# Mutational review of a nanobody designed against ribonuclease VapC

The target is the bacterial ribonuclease VapC.

Target sequence: MTYLLDSNVCIRLINNSSLVVTNRLASLQPEDIVISTITLLELYYGAYRSIQLERNLAILQRFFSQFNIIHLDSAAAVIAGRLRAELAASGTPIGPYDVQIAAIAMANNLILVTHNTREFGRVNGLQIEDWEEES

Starting nanobody, numbered sequentially along the chain: QVQLQESGGGLVQPGGSLRLSCAASGGTLISYIISWVRQAPGEGREWVSSITSIDELIFYADSVKGRFTIARDNVKNTLYLLMDSLKSDDTAVYYCAKHDFLDDDPDNYHWGQGTQVTVSS

All structures and binding effects here are model predictions, and experiments might show otherwise.

## 1. Mutant D104T

In the starting nanobody, the initial working design, CDR3 residue Asp104 rests against target Ser50 and Ile51 and hydrogen bonds to the Ile51 backbone. Replacing it with threonine is predicted to be damaging. The mutant has no reliable placement on the target, perhaps because a neutral, branched side chain cannot reproduce the carboxylate's hydrogen bond. Asp104 stays.

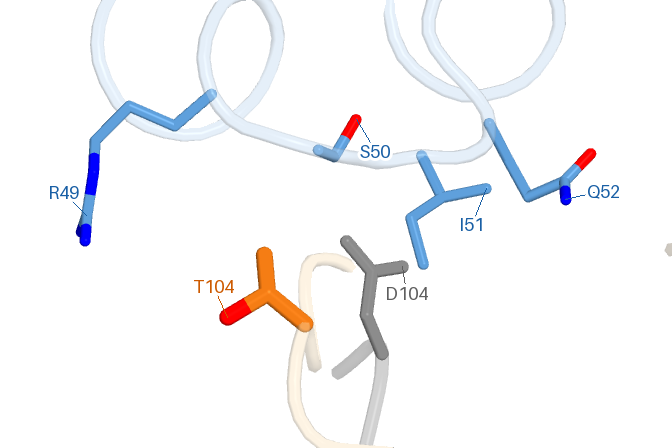
D104T is shown with the old side chain in gray, the new one in orange, and target Arg49, Ser50, Ile51 and Gln52 in blue. In every panel, a dashed line is a polar contact in that particular model; the text follows the consensus of the predictions, so the two can differ.

## 2. Mutant D104L

Leucine offers roughly the shape of Asp104 to target Ser50 and Ile51, without the polarity. Predicted binding is reduced, and the mutation is dropped. The binding mode is uncertain, but leucine's side chain cannot hydrogen bond, which suggests that shape alone does not satisfy this target loop.

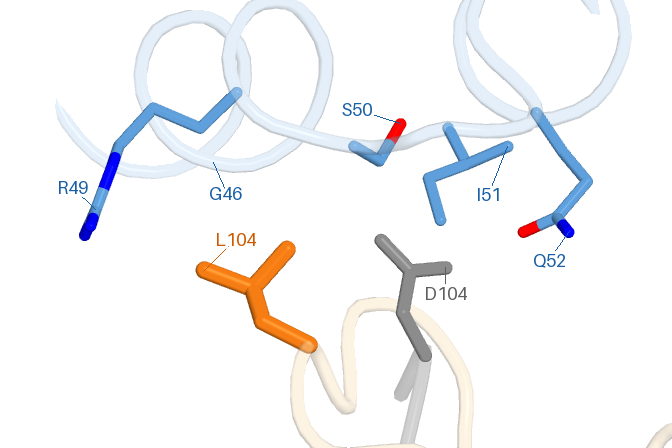
D104L is shown beside target Gly46 and Arg49 through Gln52.

## 3. Mutant L102S

Leu102 in CDR3, which lies against target Gly46, Ala47 and Asn56, becomes serine. The change is computed to be unfavorable, so leucine remains. No dependable complex emerges. Glycine and alanine leave a shallow surface on a helix, and a small, polar serine probably covers it poorly.

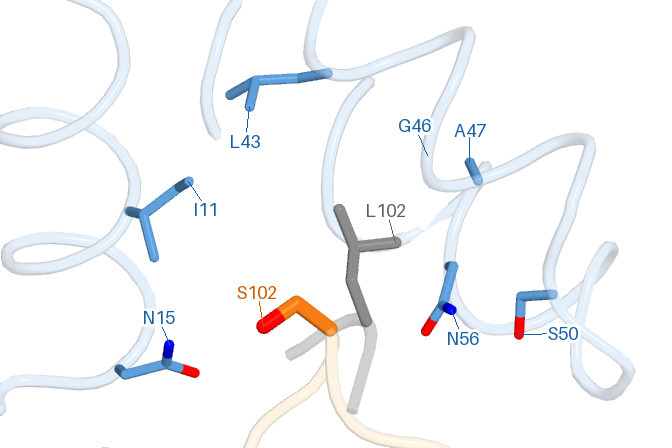
L102S is shown among target residues including Gly46, Ala47 and Asn56.

## 4. Mutant F101Y

Phe101 in CDR3 nestles among target Ile14, Asn56, Ile59 and Leu60, while its backbone hydrogen bonds to target Asn15. Adding a hydroxyl to make tyrosine is predicted to be deleterious, and the mutant is set aside. Its contacts cannot be assigned with confidence. The largely hydrophobic pocket may offer the hydroxyl neither room nor a partner.

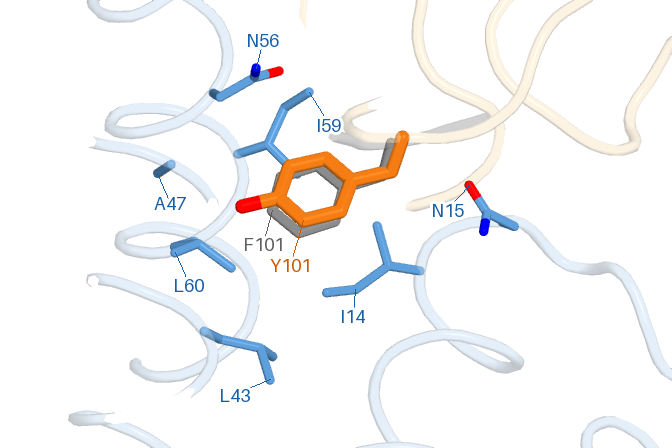
F101Y is shown with target Ile14, Asn15, Asn56, Ile59 and Leu60.

## 5. Mutant F101M

Methionine puts a flexible chain where the Phe101 ring meets target Ile14, Asn56, Ile59 and Leu60. Predicted binding is reduced, and phenylalanine is kept. The nanobody finds no well-defined position, so hydrophobicity alone seems insufficient: the pocket may need a rigid, flat ring.

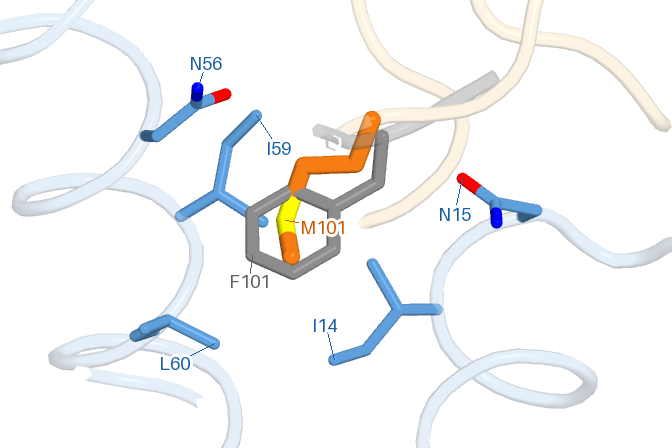
F101M is shown near target Ile14, Asn15, Asn56, Ile59 and Leu60.

## 6. Mutant D104S

Serine gives a small polar replacement for Asp104, the hydrogen-bond partner of the target Ile51 backbone. It is computed to be unfavorable and is not adopted. The bound arrangement is again unresolved. Taken with threonine and leucine, this points to a need for aspartate's charge or geometry, which a hydroxyl does not supply.

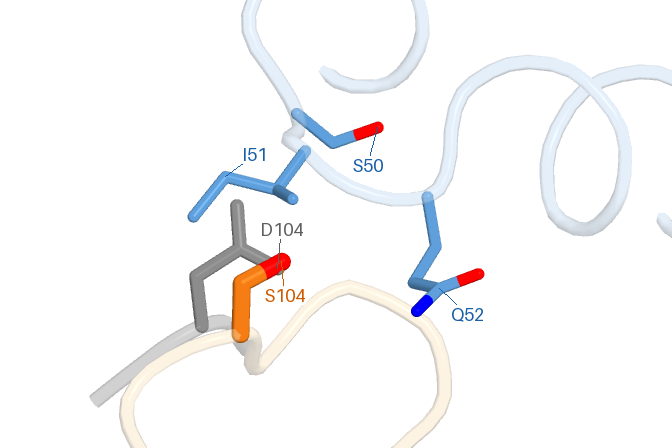
D104S is shown next to target Ser50, Ile51 and Gln52.

## 7. Mutant H99Y

His99 in CDR3 only grazes target Arg55. Exchanging it for tyrosine is predicted to be damaging, so histidine stays. There is no trustworthy bound structure, and the faint original contact does not explain the result. The larger ring might disturb the shape of CDR3.

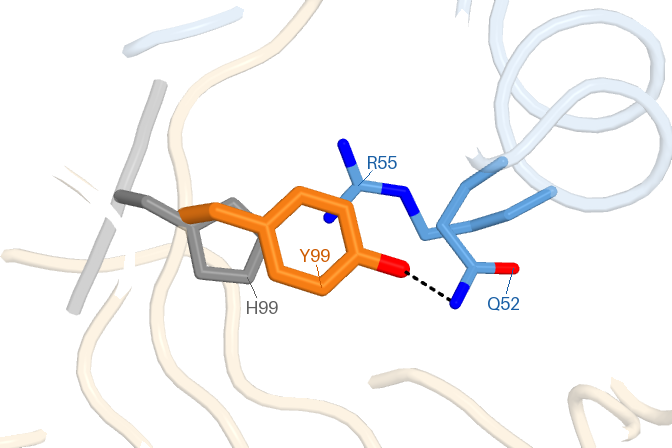
H99Y is shown with target Gln52 and Arg55.

## 8. Mutant F101L

Leucine replaces Phe101 in the pocket formed by target Ile14, Asn56, Ile59 and Leu60. The mutation is predicted to be deleterious, leaving the working design as it is. This mutant cannot be placed reliably either. Since tyrosine, methionine and leucine all fall short, the pocket appears to prefer phenylalanine's particular size and nonpolar ring.

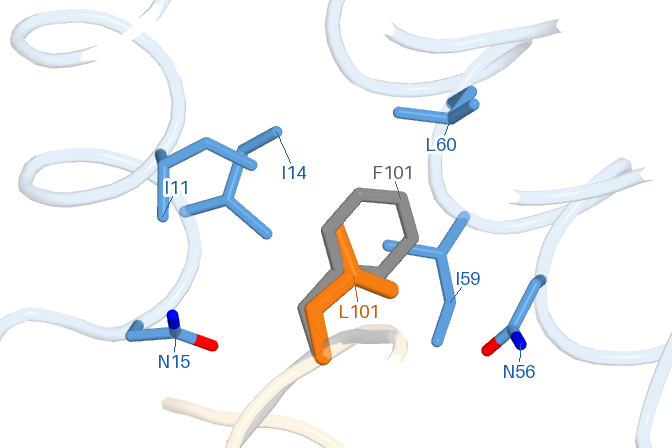
F101L is shown among target residues including Ile11, Ile14, Ile59 and Leu60.

## 9. Mutant D55G

Asp55 in CDR2 leans on target Arg62 and forms a salt bridge with it, and glycine removes that side chain. The mutation is predicted to be beneficial, and this mutant becomes the working design.

Gly55 hardly reaches Arg62, but binder Ile54 now packs against that arginine. Binder Ser53 gains a hydrogen bond to the target Ile14 backbone, and binder Thr52 meets target Arg55. Glycine's backbone freedom probably lets CDR2 settle into contacts worth more than the salt bridge.

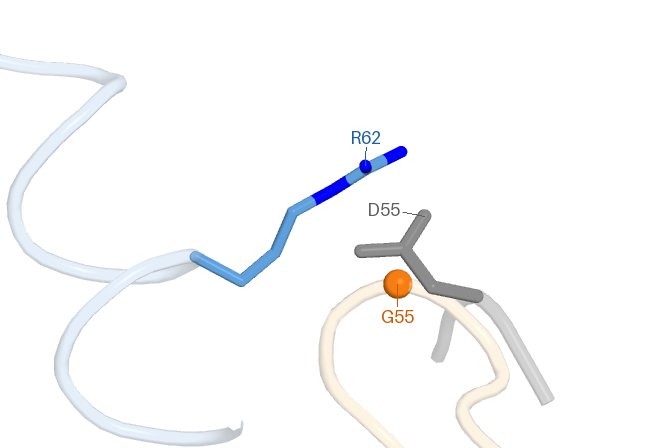
D55G is shown opposite target Arg62.

## 10. Mutant I30N

Ile30 in CDR1, which makes no consistent contact with the target, becomes asparagine. Predicted binding is improved, and the working design is now I30N/D55G.

The Asn30 backbone hydrogen bonds to target Asn16. Binder Tyr32 lies against target Asn15 and Ser17 and forms a backbone-to-backbone hydrogen bond with Asn15. In exchange, binder Ser31 loses its hydrogen bond to target Asn16, and binder Thr52 and Asp100 stop packing against target Arg55 and Asn15, respectively. Because the new bonds use the binder's backbone, the benefit likely comes from how CDR1 sits.

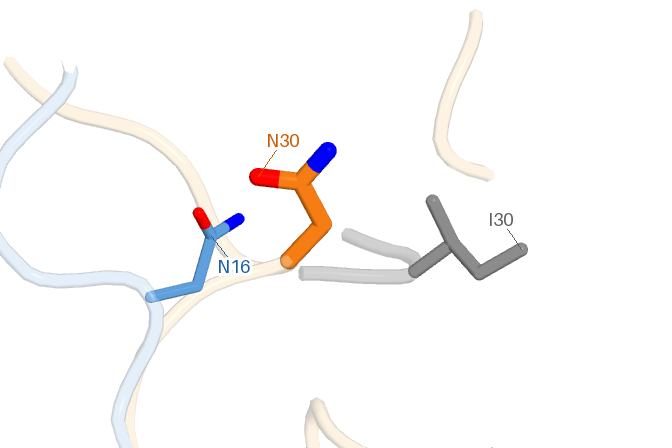
I30N is shown beside target Asn16.

## 11. Mutant Y109W

Tyr109 in CDR3 has no lasting contact with the target. Enlarging it to tryptophan is predicted to be strongly damaging, so tyrosine is retained.

Trp109 also stays clear of the target. Binder Thr52, Asp100 and Phe101 gain packing, but Asn30 and Tyr32 lose their backbone hydrogen bonds to target Asn16 and Asn15. The effect is presumably indirect, with the bulkier ring altering how the loops are presented.

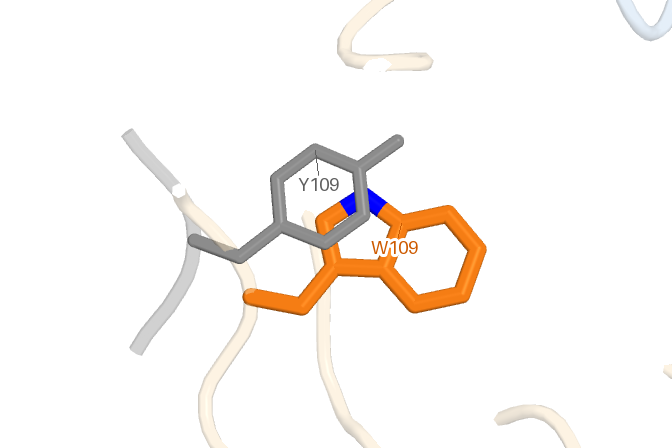
Y109W is shown with no target residue close enough to draw.

## 12. Mutant F59Y

Phe59 in CDR2, which contacts target Arg55 and Ala58, becomes tyrosine. Predicted binding is sharply reduced, and the mutant is discarded.

The nanobody shifts on the target, with Tyr59 touching target Ala58, Ile59 and Arg62 and hydrogen bonding to the Ile59 backbone. Although other contacts form too, binder Asn30 and Tyr32 lose their backbone hydrogen bonds. Accommodating the hydroxyl seems to cost the favorable CDR1 arrangement.

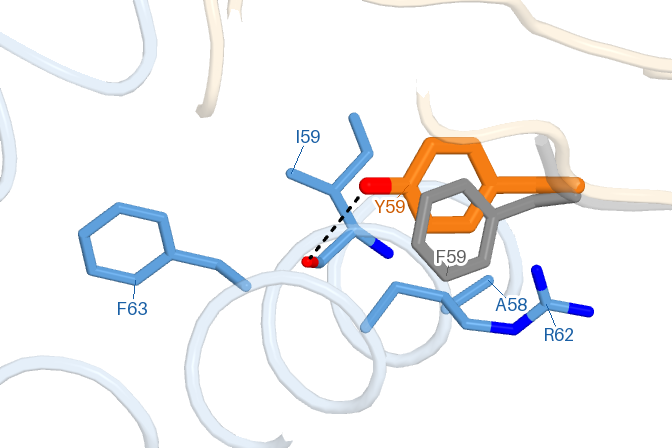
F59Y is shown with target Ala58, Ile59, Arg62 and Phe63, the old binder overlaid on the new pose.

## 13. Mutant L102Y

Tyrosine replaces Leu102 against target Gly46, Ala47 and Asn56. This is computed to be highly unfavorable, and leucine stays.

Tyr102 covers target Leu43, Gly46 and Ala47 and hydrogen bonds to the Leu43 backbone, but no longer packs against Asn56. Binder Asn30 and Tyr32 again lose their backbone hydrogen bonds. With serine also disfavored, the site appears to suit a medium-sized hydrophobic residue.

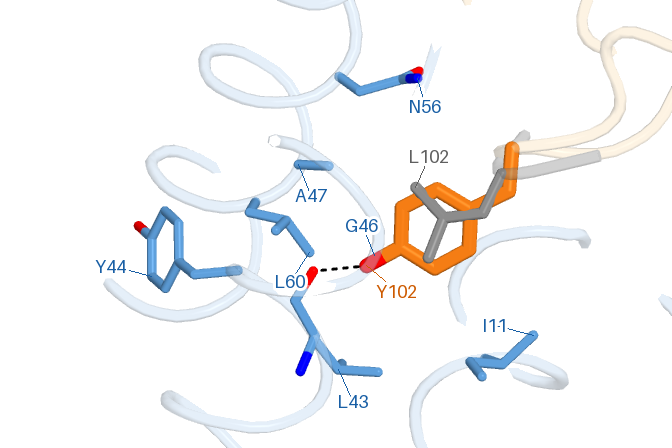
L102Y is shown among target residues including Leu43, Gly46, Ala47 and Asn56.

## 14. Mutant T52L

Thr52 in CDR2 sits against target Ile59. Changing it to leucine is predicted to be severely deleterious, so the working design keeps threonine. No convincing binding mode remains. Leucine would suit isoleucine chemically, but its extra length may not fit here.

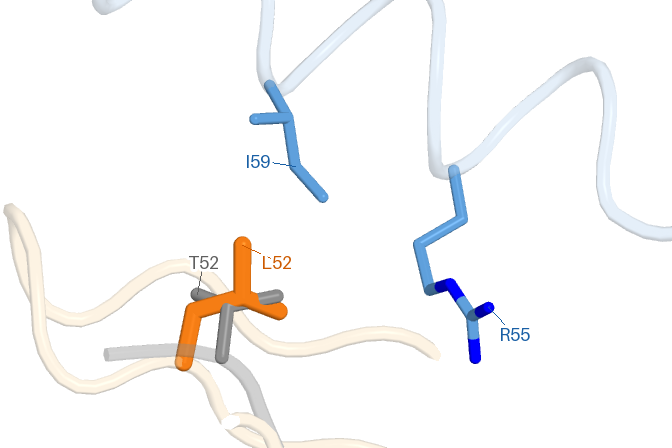
T52L is shown with target Arg55 and Ile59.

## 15. Mutant D100G

Asp100 in CDR3, which hydrogen bonds to target Asn15, becomes glycine. The mutation is predicted to be advantageous and joins the working design.

Gly100 only brushes Asn15, while binder Ile33 gains contact with target Arg55. Binder Phe101 now packs against target Asn56, giving up contact with Ile11 and backbone hydrogen bonds to Arg55 and Asn56. These trades do not clearly explain the gain, though glycine may relieve strain beside Phe101 or avoid partly burying a charge.

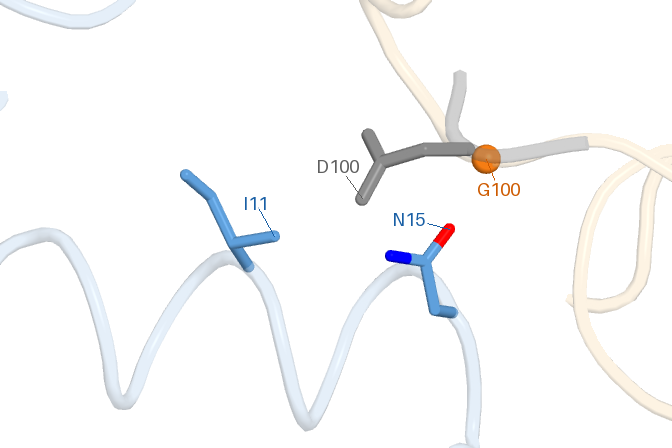
D100G is shown near target Ile11 and Asn15.

## What VapC wants from a binder

The best design is I30N/D55G/D100G, with a confidently modelled interface and greatly improved predicted binding over the start.

Final sequence: QVQLQESGGGLVQPGGSLRLSCAASGGTLNSYIISWVRQAPGEGREWVSSITSIGELIFYADSVKGRFTIARDNVKNTLYLLMDSLKSDDTAVYYCAKHGFLDDDPDNYHWGQGTQVTVSS

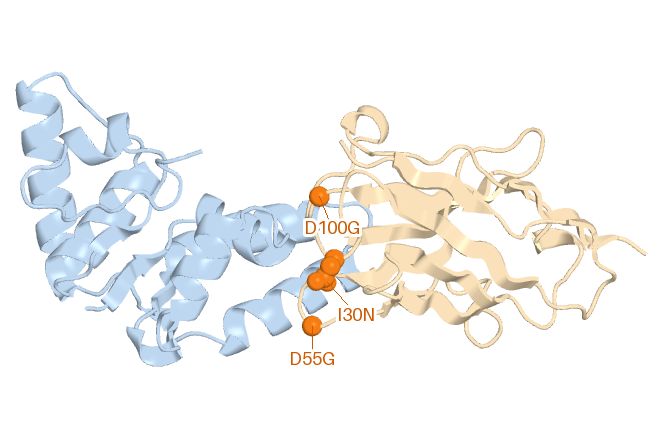
The final complex is shown with the target in pale blue, the binder in pale orange and the I30N/D55G/D100G sites as orange spheres.

The predictions favor a CDR3 with phenylalanine at 101 for the pocket around target Ile14, Ile59 and Leu60, leucine at 102 over target Gly46 and Ala47, and aspartate at 104 for the target Ile51 backbone. In CDR2, they favor compact Thr52 and nonpolar Phe59 along the target helix bearing Arg55, Ala58 and Ile59. Binder Ile54 and Leu57 add packing there, and binder Ser50 hydrogen bonds to target Arg55.

Around this core, the predictions prefer asparagine at binder position 30 and glycine at 55 and 100, apparently because these help neighboring residues seat. They disfavor the larger residues tried at binder positions 52, 59, 99, 102 and 109, even when a new hydrogen bond forms. Above all, they favor preserving the CDR1 backbone hydrogen bonds to target Asn15 and Asn16, whose loss accompanies several of the largest drops in predicted binding.